# Substitutions in a minibinder against a Flavobacterium alpha/beta hydrolase

The target was an alpha/beta hydrolase from Flavobacterium, possibly a single domain of it.

Target sequence: MSKIHVYFVPGLAASTGIFEYIQLPKDKFEMHYIEWILPHPNETISSYAKRMCETIKEENIVLIGVSFGGIMVQEMAQFVNPKKVIIISSVKSNQELPTHMRLAKATHFYKILPTSLLGKVNYLARYVKGRGLLAKRVQLYNKYLQMKNTNYLDWAIKNVLLWKRSVPDDKVIHIHGDEDMVFPIKHIKNCIVVKGGTHIMIVNKHKWLSENLPKIILE

Starting minibinder: NNKSFLEQFYDVSVKLDALLKEMDRKLAEAKERGDEDFEFSPELQKEFEDTVNDFLDHAQFFQ

This is the structural model for those sequences.
Amino acid sequence: MSKIHVYFVPGLAASTGIFEYIQLPKDKFEMHYIEWILPHPNETISSYAKRMCETIKEENIVLIGVSFGGIMVQEMAQFVNPKKVIIISSVKSNQELPTHMRLAKATHFYKILPTSLLGKVNYLARYVKGRGLLAKRVQLYNKYLQMKNTNYLDWAIKNVLLWKRSVPDDKVIHIHGDEDMVFPIKHIKNCIVVKGGTHIMIVNKHKWLSENLPKIILE
Amino acid sequence: NNKSFLEQFYDVSVKLDALLKEMDRKLAEAKERGDEDFEFSPELQKEFEDTVNDFLDHAQFFQ
């Protein structure tokens, strides 16, 4: 029996290091990680998704995406034939976006977000005192936020807010935390609910995910 | 007066940027006057660290 090849796509700006604590049984699964690449000027999400698929060489694949990576794997599914598409802390259509993000699209509010500050987050450590919890939070944020290119950040935010899929694919398996402040669960229909899960449940609920993803994939 | 998640993220980002610039300036002024033992006031330090926590809460959008 050949292994199931599981391809992971991270959240917006994140490296695949966010999956470091996810464990799947090695006798059944092989884990693969797809890092973000720079977009071409004015590249459509569809064209970008096709390029994201270039490293996928196997058959018998599963795509798993977190947040923007969840949107991305749904777009990638049109170019490869995955057995399953699983999204975590994400949305299945633009109708699951919260109202303020839908309004931000209409007013072009996303153009004023200070994405250049995100690229300067490593300066926070300069003034954070000690080795306490805040210093650890800053270290983890800097560890996982690896795609800091401003053109990528602007492109990715635009493609979250302007995502055109209005009808969800019923085959998509959606795992979602009930404490997610980015995509509040009240706008999400038909998901596996993880109690206490936040937007970063890929990191802080990694034990639940490692225990349950094998079952979800094999059903 | 309910601000949206994105409006809150924008506000905290602007505040954090301003605090970083103020702290950079104060540290540079301390260096120019030769104050090797300079420390930020407890009030500024607390405001900065509270703002960093708030920023990181909103920066979950990028994960």

All structures and outcomes here were computed rather than measured, so every statement about binding is a prediction from a modelled interface.

## Trial 1: p.Phe61Ser

The first substitution, p.Phe61Ser, replaced a ring in the binder's second helix that lay against target Met101 and Val182. Computed binding went down. Ser61 formed a backbone hydrogen bond to target His199 but lost the ring's contacts, probably because a small polar side chain could not cover this nonpolar patch. The starting design was kept.

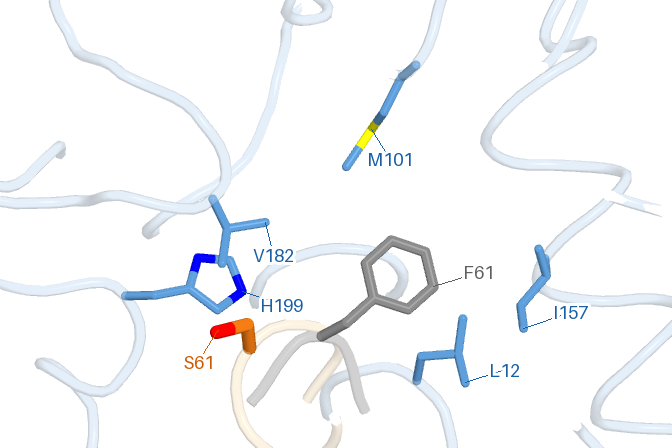
The p.Phe61Ser site with target Met101, Val182 and His199, showing the old side chain in gray, the new one in orange and target residues in blue. These views use one predicted model apiece and draw its polar contacts as dashes; the description keeps to bonds found in a majority of the models.

## Trial 2: p.Phe62Leu

Neighbouring Phe62, changed by p.Phe62Leu, had nestled among target Leu12, Leu118 and Ile157. The variant scored level with the starting design and was not adopted. Leu62 retained target Leu118 and picked up Leu145, suggesting that another sizeable hydrophobic residue could serve here.

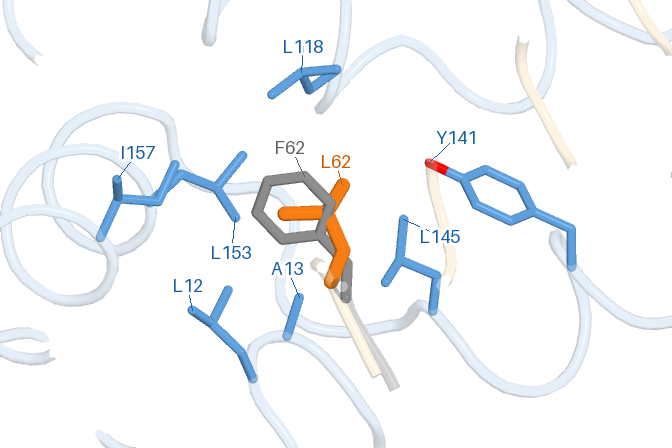
Close-up of p.Phe62Leu with target Leu12, Leu118, Leu145 and Ile157.

## Trial 3: p.Leu6Phe

In the binder's first helix, p.Leu6Phe altered a residue touching target His100, Met101 and Phe109. Computed binding was essentially unchanged, and Leu6 stayed. The ring met target Leu113 and Leu161 instead, apparently trading one largely nonpolar surface for another.

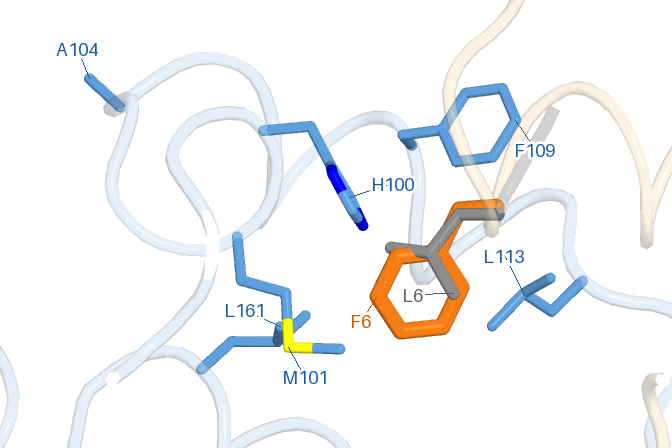
Close-up of p.Leu6Phe with target His100, Met101, Phe109, Leu113 and Leu161.

## Trial 4: p.Phe48Lys

The substitution p.Phe48Lys put a charge in the second helix, where phenylalanine had rested on target Leu124, Tyr127 and Val128. By the model, this design was less likely to bind, and it was set aside. Lys48 still touched target Tyr127 and hydrogen-bonded to its backbone, but binder Gln45 and Glu49 lost their own bonds to the target backbone. The new bond probably could not repay those losses and the reduced hydrophobic packing.

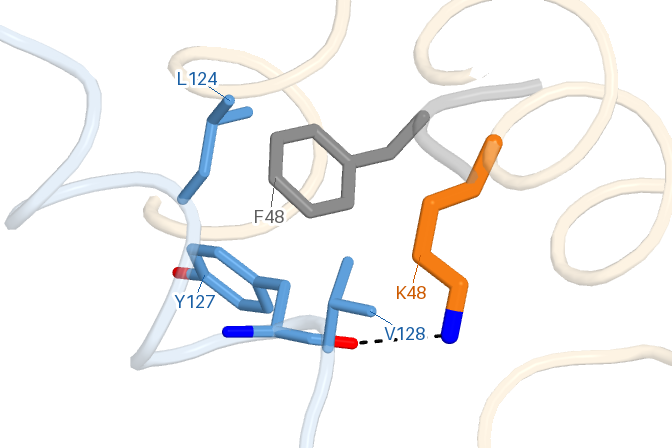
Close-up of p.Phe48Lys with target Leu124, Tyr127 and Val128.

## Trial 5: p.Phe55Trp

Further along that helix, p.Phe55Trp enlarged a ring that contacted target Leu117 and Leu118. Computed binding went up, and the variant became the best design so far. Trp55 kept both leucines and extended to target Val121, Leu124 and Tyr141. The broader indole ring likely filled this hydrophobic surface more completely, outweighing a lost salt bridge between binder Asp24 and target Arg126.

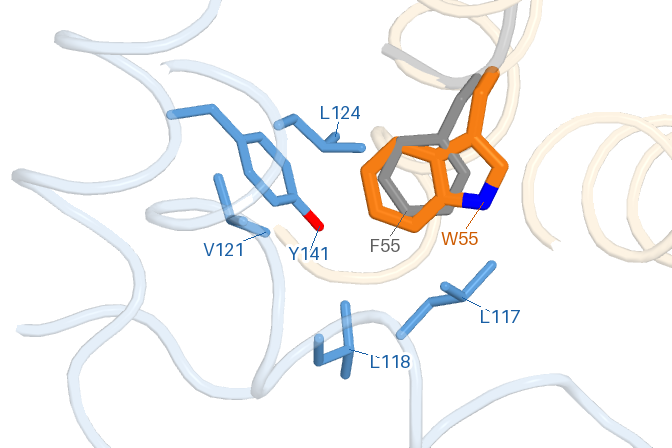
Close-up of p.Phe55Trp with target Leu117, Leu118, Val121, Leu124 and Tyr141.

## Trial 6: p.Glu49Val

On the Trp55 background, p.Glu49Val replaced a second-helix glutamate that hydrogen-bonded to the backbone of target Lys129 and leaned on Leu134. The variant scored below the best design so far and was dropped. Val49 only grazed target Val128 and Leu134, and several first-helix contacts shifted. Valine's inability to supply the side-chain hydrogen bond was a plausible cause.

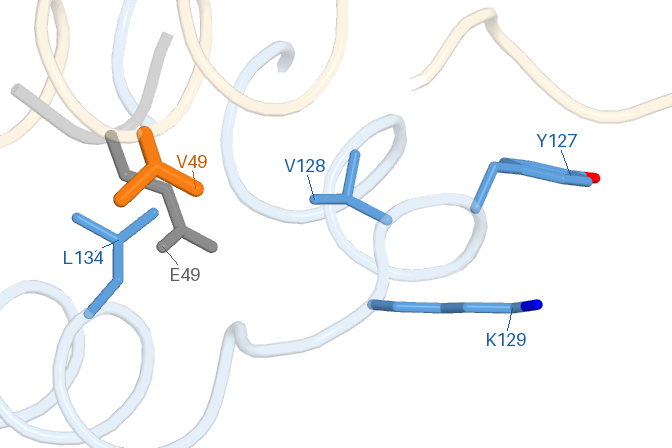
Close-up of p.Glu49Val with target Val128, Lys129 and Leu134.

## Trial 7: p.Asn53Thr

One helical turn away, p.Asn53Thr changed a residue that touched target Leu134 and hydrogen-bonded to Arg137 through both side chain and backbone. The model found the design about as likely to bind as before, so Asn53 remained. Thr53 made only marginal contact with either residue, implying that these hydrogen bonds contributed little on balance.

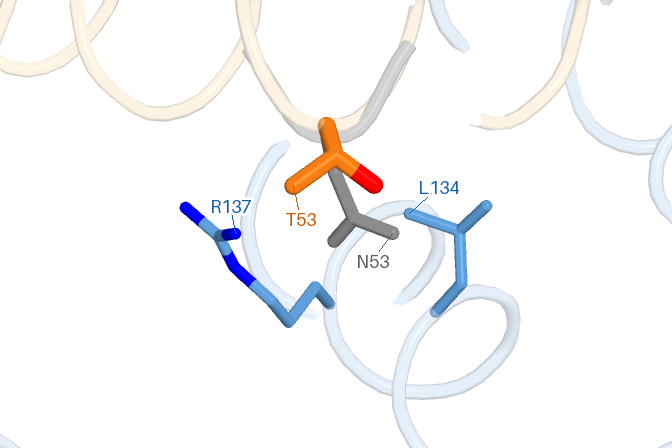
Close-up of p.Asn53Thr with target Leu134 and Arg137.

## Trial 8: p.Leu56Gln

Binder Leu56 sat against target Arg137, Val138 and Tyr141, and p.Leu56Gln gave this second-helix position a polar amide. Computed binding fell sharply, and the substitution was rejected. No reliable bound arrangement emerged, so new contacts could not be assigned. The site may have depended on leucine's particular nonpolar shape.

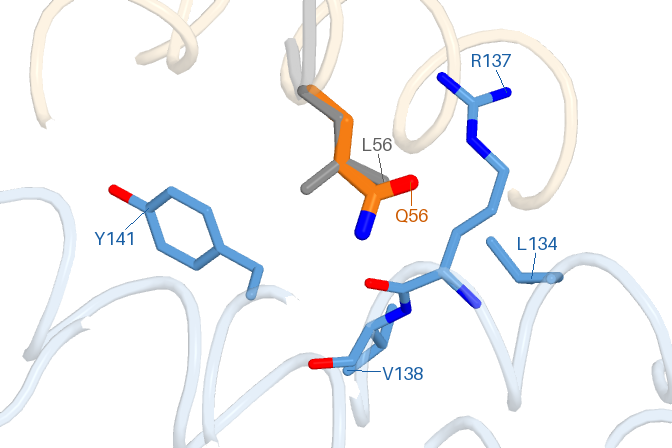
Close-up of p.Leu56Gln with target Arg137, Val138 and Tyr141.

## Trial 9: p.Glu39Asn

In the loop between the binder's helices, p.Glu39Asn neutralized a residue that just brushed target Lys129. The variant scored on a par with the best design so far and was not retained. Asn39 had no consistent contact with the target, as might be expected of a peripheral position.

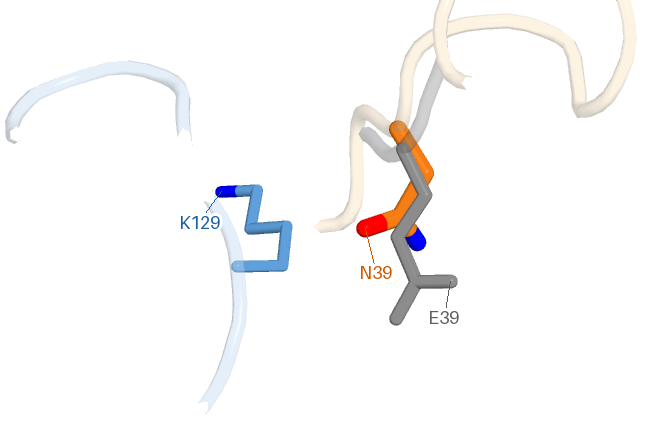
Close-up of p.Glu39Asn with target Lys129.

## Trial 10: p.Gln63Phe

The substitution p.Gln63Phe changed the binder's last residue, which touched target Tyr141 and Ile200 and shared a backbone hydrogen bond with Leu12. The result was more likely to bind, by the model, and became the best design so far, now carrying Trp55 and Phe63.

The ring kept target Tyr141 and Ile200 and added Ile18, Tyr144 and Leu145, while the backbone bond moved to Gly11. Binder Phe62 gained a backbone bond with target Ala13, although binder Trp55 lost contact with target Leu118 and Tyr141. Phenylalanine probably suited this aromatic and aliphatic pocket better than a polar amide.

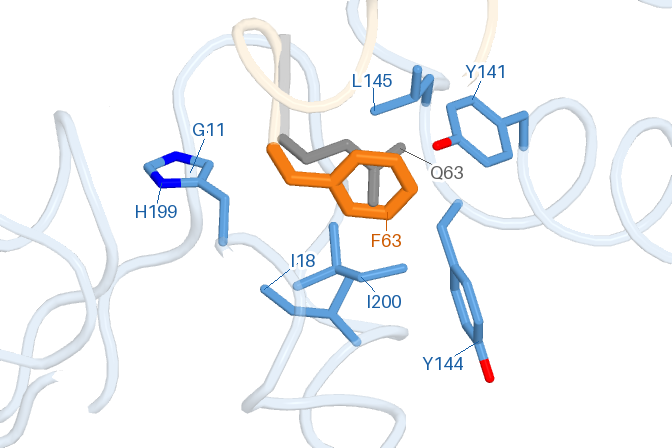
Close-up of p.Gln63Phe with target Gly11, Ile18, Tyr141, Tyr144, Leu145 and Ile200.

## Trial 11: p.Gln60Met

Near the end of the second helix, p.Gln60Met replaced a glutamine lying against target His199 and Ile200. Computed binding held steady, and Gln60 was kept. Met60 touched the same residues, suggesting that a flexible side chain of this length sufficed, whether polar or not.

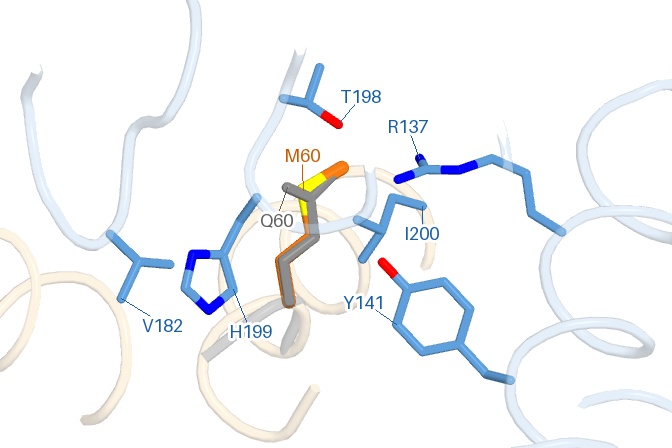
Close-up of p.Gln60Met with target His199 and Ile200.

## Trial 12: p.Phe62Ile

When p.Phe62Ile was tried, binder Phe62 contacted target Leu12, Ala13, Thr115, Leu118, Leu145 and Ile157, with a backbone bond to Ala13. The variant scored far below the best design so far and was discarded. Ile62 no longer reached target Thr115 or Ile157, its backbone bond moved to Leu12, and binder Phe5 and Leu6 also lost contacts.

Leucine had been tolerated in trial 2, so loss of the ring alone was an incomplete explanation. Isoleucine's branching near the backbone may have fitted poorly, or the site may have become more selective once Trp55 and Phe63 were present.

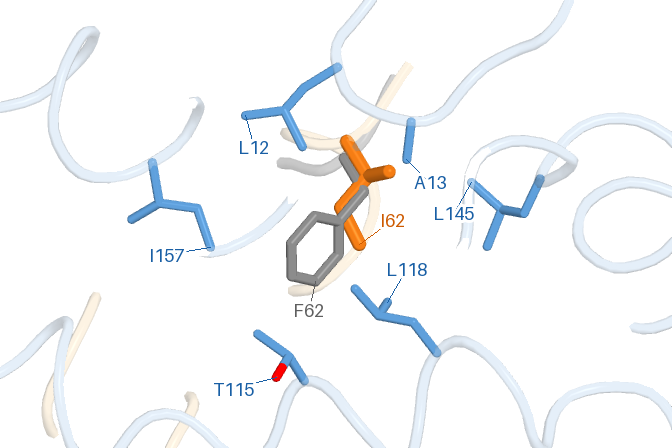
Close-up of p.Phe62Ile with target Leu12, Ala13, Thr115, Leu118, Leu145 and Ile157.

## Trial 13: p.Leu56Tyr

With p.Leu56Tyr, a large ring replaced the leucine that now touched target Arg137 and Tyr141 and bonded to the latter through its backbone. The model judged this design much less likely to bind, and Leu56 stayed. Tyr56 preserved those interactions and added target Leu124 and Val138, but binder Phe61 lost target Leu113, and binder Phe62 lost target Ala13. The extra bulk may have unseated the end of the helix. Together with trial 8, this pointed to a need for a compact, nonpolar residue.

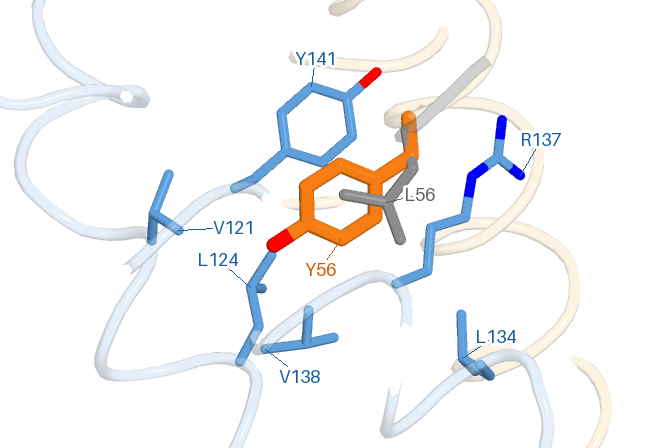
Close-up of p.Leu56Tyr with target Leu124, Arg137, Val138 and Tyr141.

## Trial 14: p.Asp24Glu

In the first helix, p.Asp24Glu lengthened an acidic side chain that touched and hydrogen-bonded to target Tyr123 and Tyr127. Computed binding declined, so the substitution was not carried forward. Glu24 lay against target Lys120 and Leu124 instead, and binder Phe9, Tyr10 and Ser13 lost contacts around target Ile112 and Pro114. With the charge unchanged, the added length probably put the carboxylate out of register with the tyrosines.

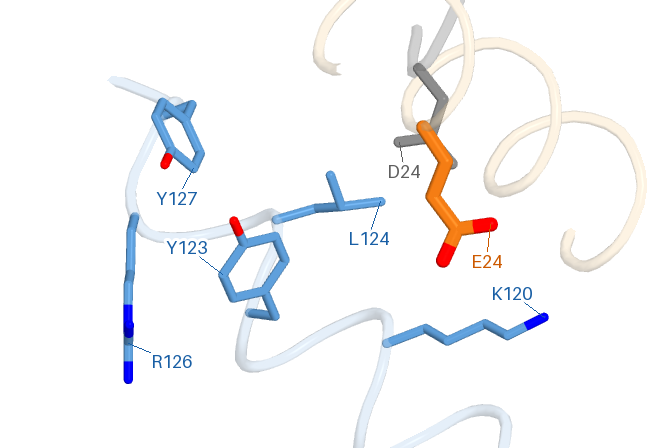
Close-up of p.Asp24Glu with target Lys120, Tyr123, Leu124 and Tyr127.

## Trial 15: p.Phe9Tyr

The substitution p.Phe9Tyr added a hydroxyl to a first-helix ring resting on target Pro114. The variant scored about even with the best design so far and was not adopted. Tyr9 hydrogen-bonded to the backbone of target Pro114 and also touched Leu113. Contacts lost by binder Phe61 and Phe62 may have cancelled these gains.

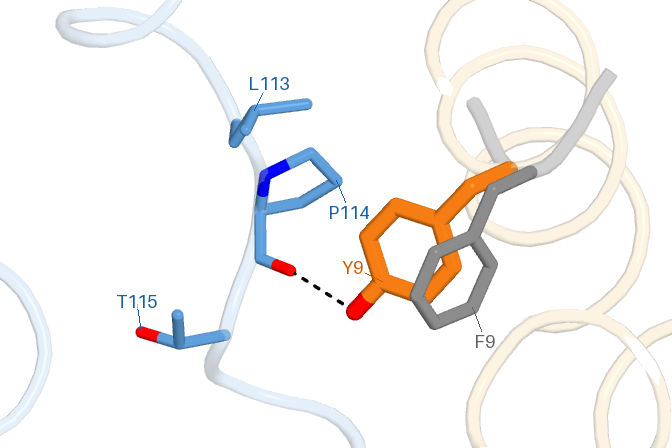
Close-up of p.Phe9Tyr with target Leu113 and Pro114.

## Trial 16: p.Glu49Leu

Binder Glu49, replaced in p.Glu49Leu, still hydrogen-bonded to the backbone of target Lys129 and touched Leu134. Computed binding went down, and the glutamate was retained. Leu49 kept target Leu134 but not the hydrogen bond, and binder Gln45 lost its bond to the backbone of target Tyr127. As with valine, nonpolar contact seemed unable to replace the polar attachment.

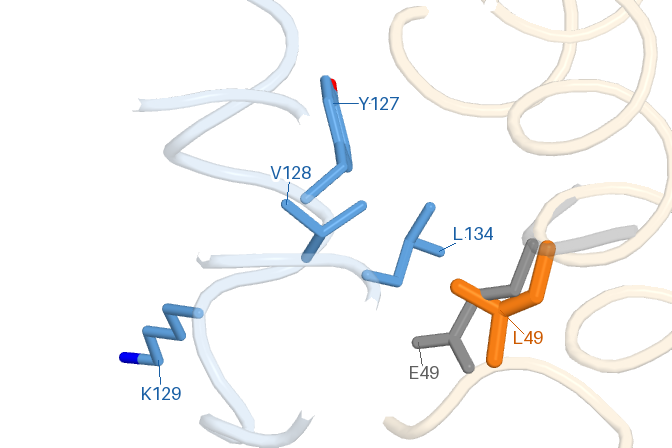
Close-up of p.Glu49Leu with target Tyr127, Lys129 and Leu134.

## Final design and what the predictions favored

The best design overall combined p.Phe55Trp and p.Gln63Phe. By the model, it was far more likely to bind than the starting design, and its interface was predicted with confidence.

Final sequence: NNKSFLEQFYDVSVKLDALLKEMDRKLAEAKERGDEDFEFSPELQKEFEDTVNDWLDHAQFFF

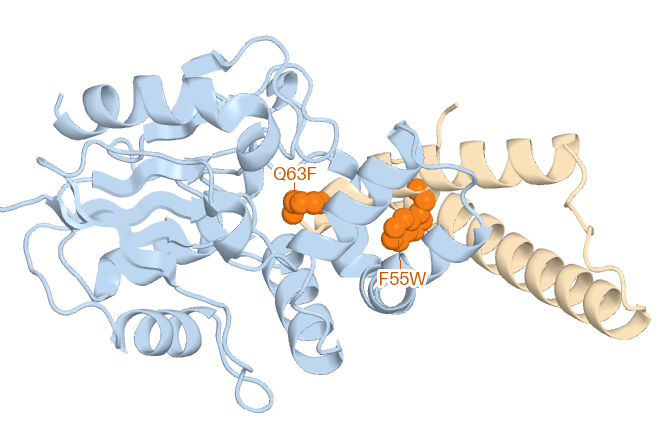
The final complex, with the target in pale blue, the binder in pale orange and the substituted side chains Trp55 and Phe63 as orange spheres.

The predictions favored well-fitted hydrophobic side chains along the binder's second helix and tail. These were tryptophan at position 55 over target Leu117, Val121 and Leu124, and phenylalanine at 63 among target Ile18, Tyr141, Tyr144, Leu145 and Ile200. They also favored keeping binder Phe48 against target Tyr127 and Val128, Phe61 against target Met101 and Val182, and Phe62 near target Leu12 and Leu118, although leucine matched Phe62 in the starting design. Position 56, beside target Arg137 and Tyr141, preferred leucine to both alternatives.

The polar residues worth preserving were binder Asp24, bonded to target Tyr123 and Tyr127, and binder Glu49, bonded to the backbone of target Lys129. Binder positions 6, 9, 39, 53 and 60 tolerated the substitutions tried.

Above all, the predictions argued against glutamine or tyrosine at binder position 56 and isoleucine at 62. They also disfavored lysine at 48, serine at 61, a longer acid at 24, and nonpolar replacements at 49.